The target is a helix-turn-helix transcriptional regulator from Micrococcaceae.

Target sequence: MRLKNRDLLRAMVIVQEDVDTARKTGRPIPASKTPQRALADRAGVTGGFINHLTSGRRKSCEPRTAERISEALQIPLDVLFDSDETHGRSKKVSPKK

Starting nanobody, numbered sequentially along the chain: QVQLVEYGGGSVQAGGYLRLSCVASGSIGSINSAGWYRQAPGKERELVASIYNNGVIFYADSVKGRFTISRDNAKNTVYLQMNSLKPEDTAVYYCAANFRGNRSIWYWGQGTQVTVSS

This is the structural model for those sequences.
Amino acid sequence: MRLKNRDLLRAMVIVQEDVDTARKTGRPIPASKTPQRALADRAGVTGGFINHLTSGRRKSCEPRTAERISEALQIPLDVLFDSDETHGRSKKVSPKK
Amino acid sequence: QVQLVEYGGGSVQAGGYLRLSCVASGSIGSINSAGWYRQAPGKERELVASIYNNGVIFYADSVKGRFTISRDNAKNTVYLQMNSLKPEDTAVYYCAANFRGNRSIWYWGQGTQVTVSS
């Protein structure tokens, strides 16, 4: 799935700018922001993977990873992520119900 | 059947205020997380404010100090007080929530238009 709102992800996750701002102003990092390692642990990825998403070096992840990130941040999946492509996704996951 | 319905949208002049309400109905139990999202034409939907069951509140930088999110668990209602409104706040505002019975399912309201004229 493609990260479609990197600014929102960066607003919910501690990034280097937050650390630098806290140091310069003496103000604490907002309690609403999640440390990258904590998010990585919940998503089953490395801290570097989260850093690459927040920095824009990585623009997509596996659907399960996207689901775990979205649940950890309590943001609807389709607000934060999009399908990698809109082409030909034939979802035939038609298990009965 | 769960429904979220937004109330309180409308048109105001810059510097004005509006109060949005999001009322949850149906056999759904307690709100786990809830938030207000907005979408201006041609833009991605953005998170404006959210409130979690542990009392943590998030605000987008663009609305900090001007907007206040709150909730009334007895009424299954979430509020957004919008003060010092700017033309840039013009958007359709959506309420979204998940519930303790199933945190994997998000419910969305139909949206309410907020228009701020200069």

All structures and effects on binding described here are computed predictions, not laboratory measurements.

What happens when the nanobody receives the mutations S33H, I57A and W106D together?

Result: Predicted binding is much weaker. In the starting design, S33 in CDR1 hydrogen-bonds to target Q74, I57 in CDR2 grazes target S32, and W106 in CDR3 lies against the target's Q74, I75 and P76 loop. The variant cannot be placed reliably. Aspartate seems ill suited to that largely nonpolar patch, though the three effects cannot be separated. The starting design remains the parent sequence, on which further mutations are made.

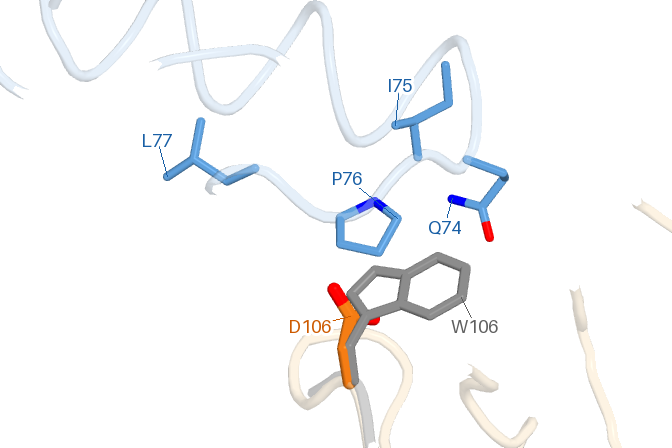
W106D overlaid on the parent pose, with the old side chain gray, the new one orange, and target Q74, I75, P76 and L77 blue. Throughout, dashed lines are the polar contacts of just the one model drawn; the text goes by what most predictions agree on, which may be fewer bonds.

How does the combination Y52G, N98D and R103Y fare?

Result: Computed binding goes down sharply, leaving no dependable pose. In the parent, Y52 in CDR2 rests on target Q74, while in CDR3, N98 hydrogen-bonds to that glutamine and R103 sits near the similarly charged target R42. Any relief of repulsion may be outweighed by losing a ring and adding a negative charge.

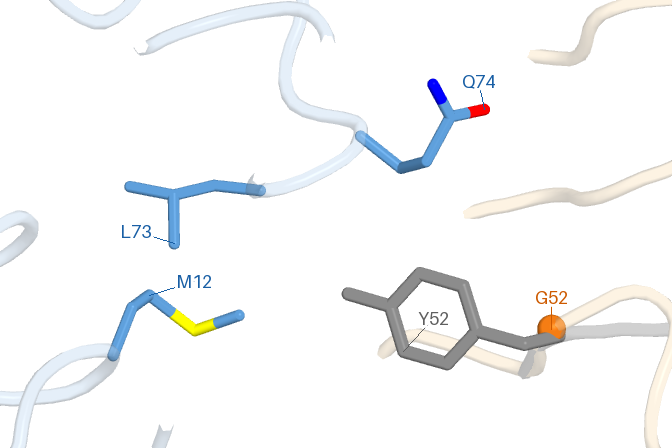
Y52G on the parent pose, beside target M12, L73 and Q74.

What does F58D do alone?

Result: It is predicted to be very harmful. F58 in CDR2 normally covers A11 and M12 on a target helix, and the variant has no convincing placement. A carboxylate would probably shed water there without finding a polar partner.

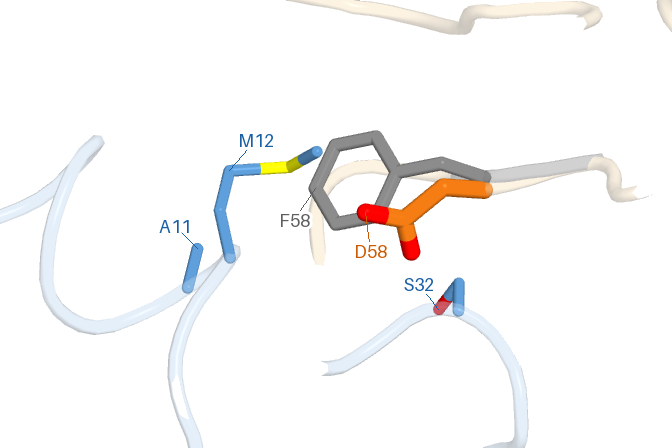
F58D on the parent pose, with target A11, M12 and S32.

And if F58P comes with N98Q and W106K?

Result: This is a far poorer predicted binder, with an uncertain pose. It gives up the rings that cover target A11 and M12 and the target's Q74 to P76 loop, and lengthens an amide that bonds to target Q74. Lost nonpolar packing is a plausible cause, but no mutation is isolated.

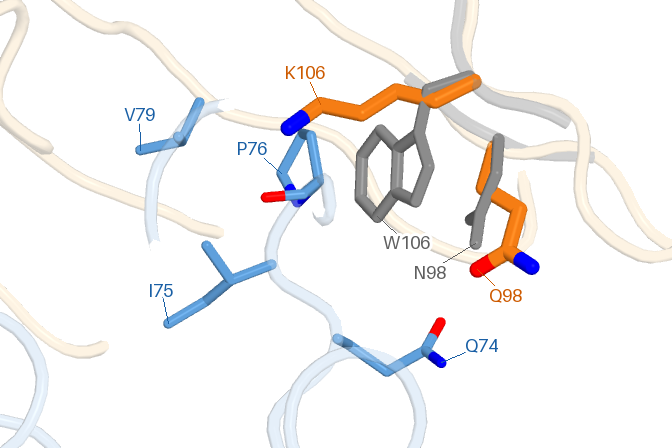
W106K and N98Q on the parent pose, near target Q74, I75, P76 and V79.

What follows from Y52S?

Result: The mutation is predicted to be harmless but brings no gain, so it is not kept. Serine loses the tyrosine's contact with target Q74. As the pose shifts, binder N98 loses its hydrogen bond to that glutamine while binder S33 settles against it, perhaps compensating.

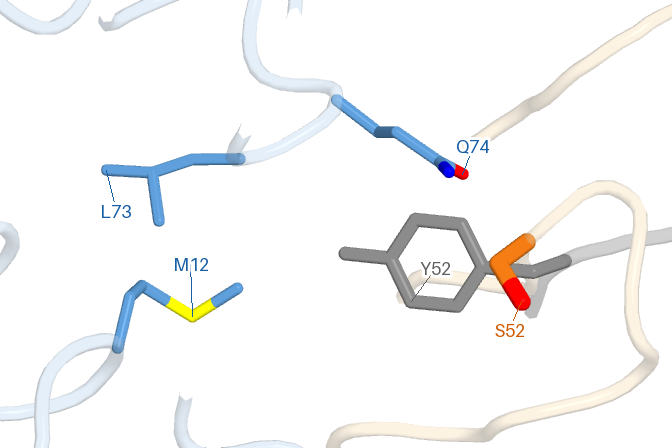
Y52S with target M12, L73 and Q74.

How does the nanobody respond to F58I?

Result: Predicted binding is weaker, and the complex is no longer well defined. Isoleucine is nonpolar like phenylalanine, but its shorter, branched shape may fit less well over target A11 and M12.

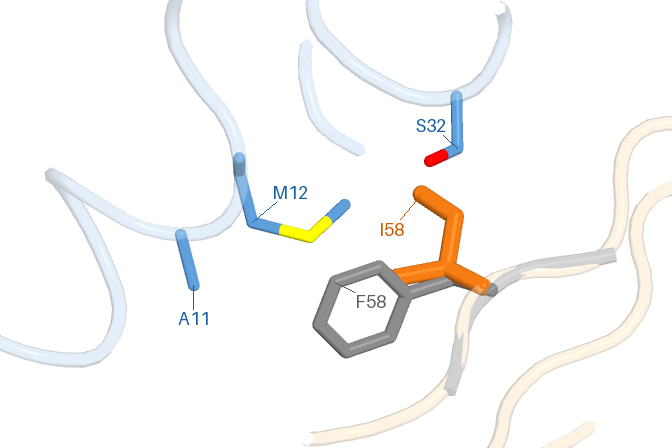
F58I on the parent pose, facing target A11, M12 and S32.

What do N32T, Y52Q and F58L do together?

Result: Computed binding is about unchanged, and the parent sequence stays. In a shifted pose, binder T32 in CDR1 only brushes target Q74, to which asparagine hydrogen-bonds in the parent. Binder Q52 still rests on target Q74 and bonds to the backbone of target L73, while binder L58 covers target L8, A11 and M12. Binder S104 gains a hydrogen bond to target E71. Gains and losses may cancel.

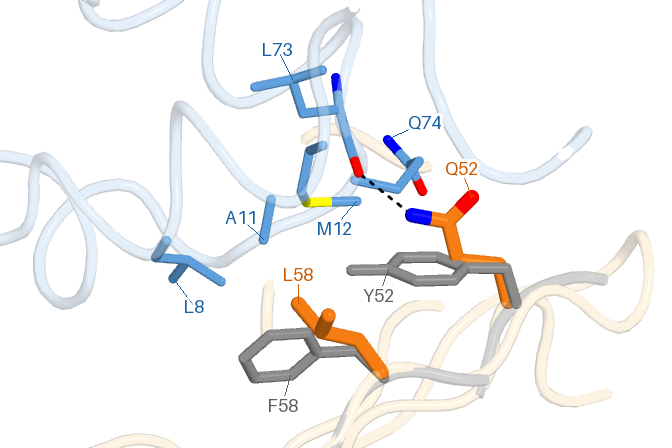
F58L and Y52Q near target L8, A11, M12, L73 and Q74, with the parent overlaid on the new pose.

What is the effect of I57N?

Result: It is predicted to be harmless, with no advantage, and is not adopted. Either side chain merely skims target S32, which may explain the tolerance. The pose moves, and binder F58 reaches target L8.

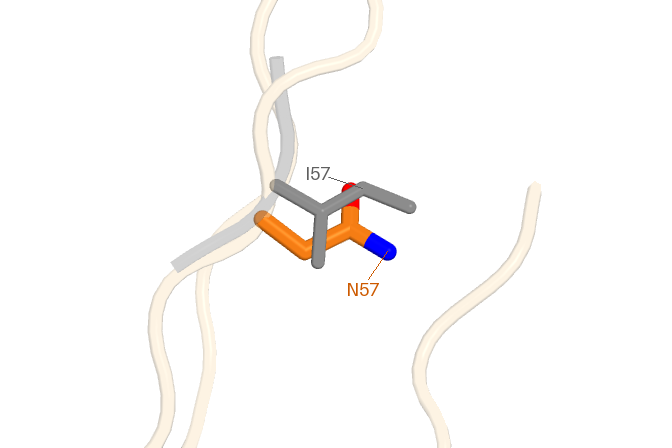
A close view of I57N.

Where does a trial of S33F, Y52F and R103K lead?

Result: Predicted binding is far weaker, with no trustworthy pose. Both hydroxyl-bearing residues that meet target Q74 become phenylalanine, while lysine keeps a positive charge at the position near target R42. Crowding at binder position 33 is one possible cause.

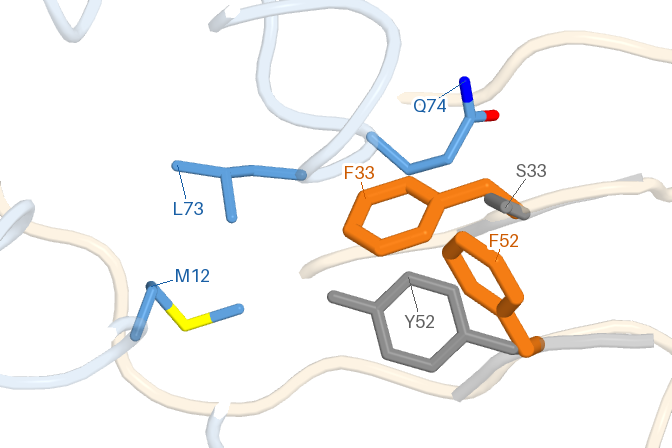
Y52F and S33F on the parent pose, alongside target M12, L73 and Q74.

What about R103H by itself?

Result: Computed binding goes down, and the pose becomes uncertain. A mostly neutral histidine should ease repulsion from target R42, so the contacts do not explain this loss.

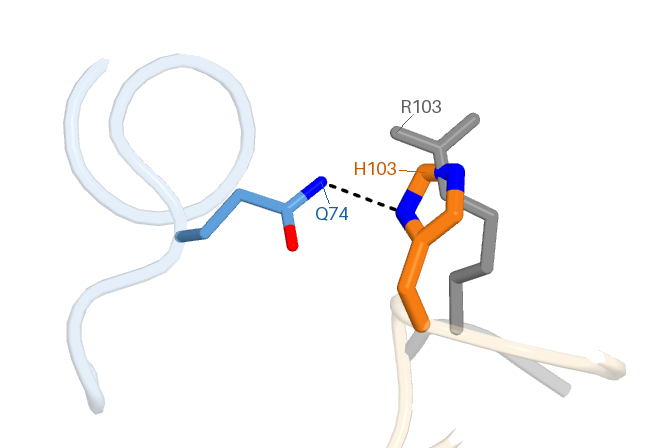
R103H shown with target Q74.

How does S33Y change the prediction?

Result: It makes a much poorer predicted binder that lacks a reliable placement. The small serine hydrogen-bonds to target Q74. Tyrosine also has a hydroxyl, but carries it on a bulky ring, probably too far out to make the same bond.

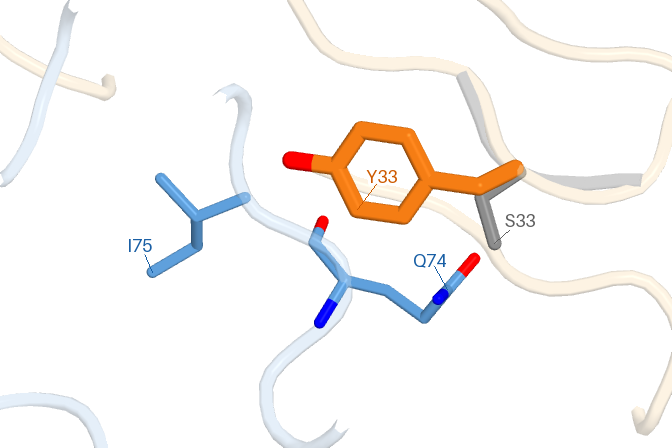
S33Y on the parent pose, next to target Q74 and I75.

What comes of R103P?

Result: It is predicted to be harmful, and no clear pose emerges. Again, removing the charge near target R42 is not enough. Proline may restrict CDR3, but since histidine also loses ground, arginine may contribute something its contacts do not reveal.

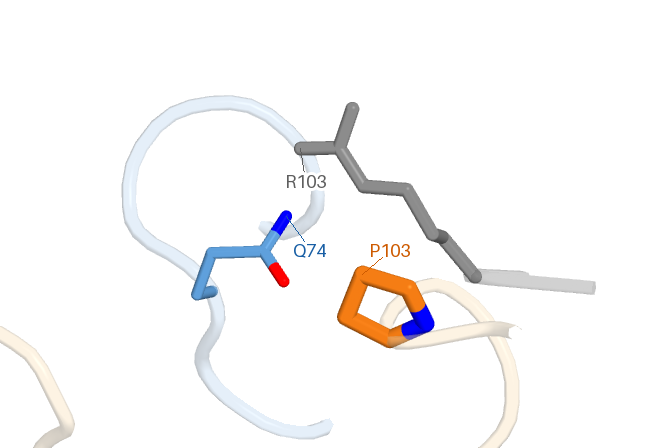
R103P shown with target Q74.

How does S33F behave alone?

Result: Computed binding goes down steeply, with no settled pose. Phenylalanine cannot replace serine's hydrogen bond to target Q74. Together with S33Y, this suggests there is little room for a ring, and this mutation could suffice to explain the loss with S33F, Y52F and R103K.

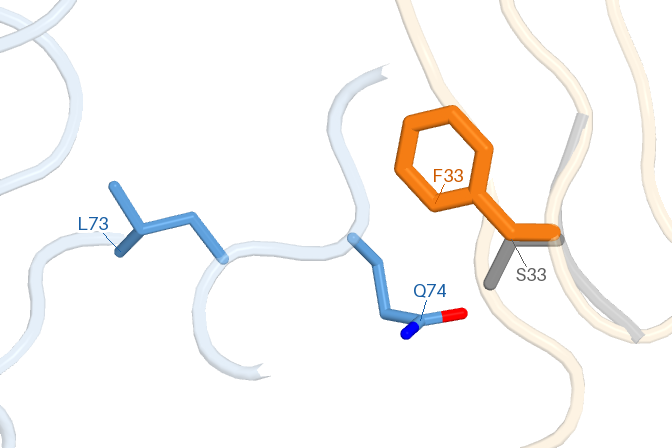
S33F on the parent pose, by target L73 and Q74.

What happens with N32R, V56Y and R103A?

Result: Predicted binding is weaker. The mutations replace an asparagine bonded to target Q74, enlarge a CDR2 valine resting on target S32, and remove the charge near target R42. With no dependable pose, the cause remains open.

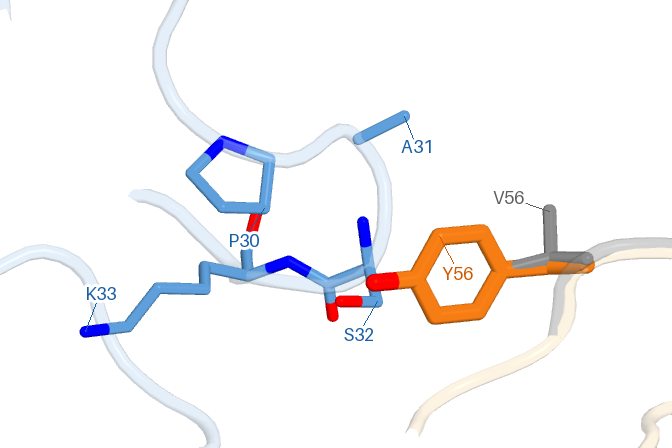
V56Y on the parent pose, with target P30, A31, S32 and K33.

What happens with N32R, Y52F and R103H?

Result: Predicted binding is stronger, and this variant becomes the parent sequence. Binder R32 gives up the hydrogen bond to target Q74 and finds no lasting partner. Binder F52 keeps its contact with target Q74 and adds target M12, a suitable neighbor for a nonpolar ring. Binder H103 hydrogen-bonds to target E71, replacing the like-charge encounter with target R42.

The pose also shifts. Binder N98 loses its bond to target Q74, binder N53 bonds to that glutamine through both backbone and side chain, and binder V56 reaches target A31. Since R103H alone is predicted to be harmful, its effect may depend on its companions, and no single mutation can take the credit.

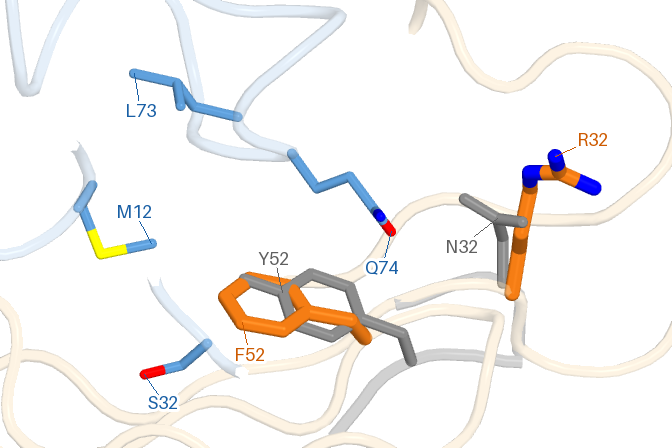
Y52F and N32R with target M12, S32, L73 and Q74.

What does S33G do to this new parent sequence?

Result: It is predicted to be very harmful. Glycine loses both the hydrogen bond and the packing that serine makes with target Q74, and the bond from binder H103 to target E71 disappears too. Smallness alone seems insufficient here, so the hydroxyl probably matters.

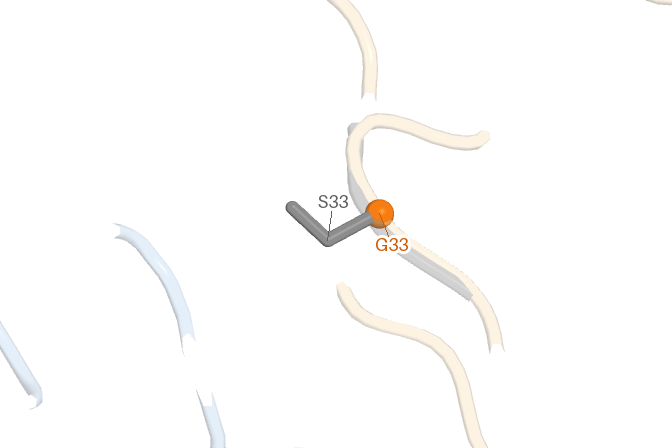
S33G, with the parent overlaid on the new pose.

How does F58L fare in this background?

Result: The variant is a far poorer predicted binder. Phenylalanine touches target A11, M12 and S32, whereas leucine keeps M12 and S32 but loses A11. Leucine is tolerated alongside N32T and Y52Q, where it reaches target L8 and A11, so its fit probably depends on the pose and its neighbors.

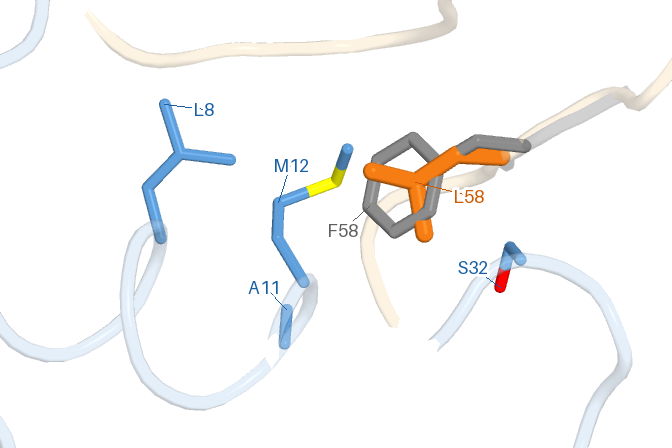
F58L with target L8, A11, M12 and S32.

What is the outcome of W106M?

Result: Predicted binding is much weaker, and the nanobody cannot be positioned with confidence. Methionine is nonpolar, but its thin, flexible chain probably cannot cover target Q74, I75 and P76 as the broad tryptophan ring does.

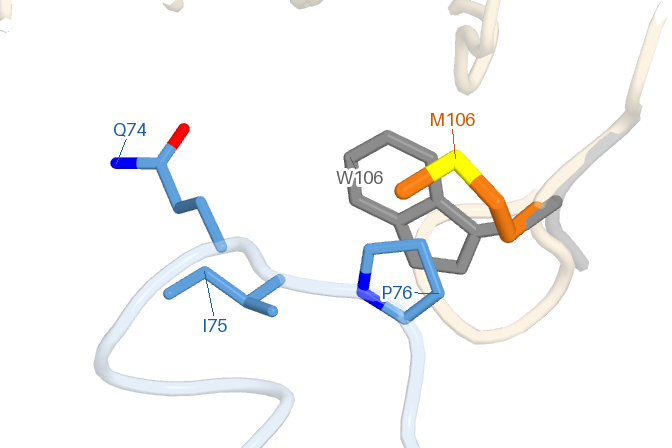
W106M on the parent pose, against target Q74, I75 and P76.

What does I57A do alone?

Result: Computed binding goes up greatly, and the mutation is kept. Alanine, like isoleucine, only grazes target S32, while neighboring binder F58 gains contact with target L8. A smaller side chain may let CDR2 settle better. However, I57N brings the same new contact in the earlier parent without a predicted benefit, so the contacts do not fully explain the gain.

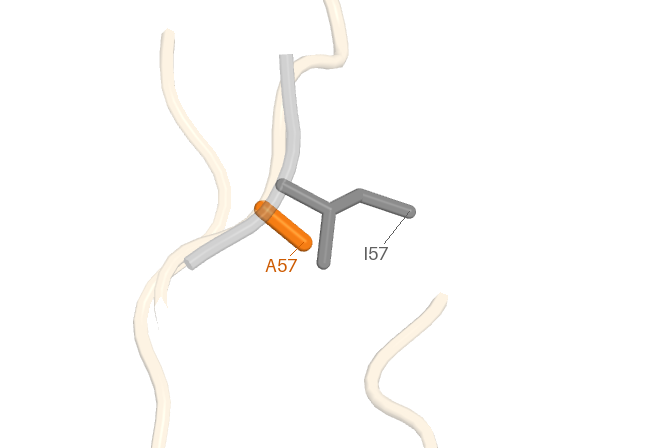
A close view of I57A.

The best design overall carries N32R, Y52F, I57A and R103H. It is a far better predicted binder than the starting nanobody, and its interface is modelled with confidence.

Final sequence: QVQLVEYGGGSVQAGGYLRLSCVASGSIGSIRSAGWYRQAPGKERELVASIFNNGVAFYADSVKGRFTISRDNAKNTVYLQMNSLKPEDTAVYYCAANFRGNHSIWYWGQGTQVTVSS

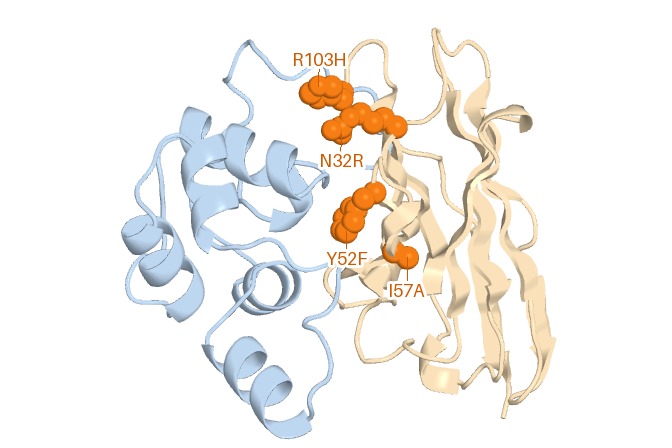
The whole final complex, with the target pale blue, the binder pale orange, and side chains that differ from the start as orange spheres.

The predictions favor a binder that offers hydrogen bonds to target Q74 and covers the nonpolar surfaces nearby. Binder S33 and N53 supply those bonds, with position 33 favoring the small, polar serine. Binder F58 covers target L8, A11, M12 and S32, flanked by the nonpolar binder residues F52, V56 and L47. Binder W106 spreads over target Q74, I75 and P76, while the framework's W108 meets target P76 and V79, and its Y37 also meets V79.

The predictions also favor alanine at binder position 57, and support R32, F52 and H103 only as a set. They argue against glycine or rings at binder position 33, aspartate or isoleucine at 58, and replacing the tryptophan at 106. Leucine at 58 and removal of the charge at 103 call for caution, since their predicted effects vary with the rest of the design.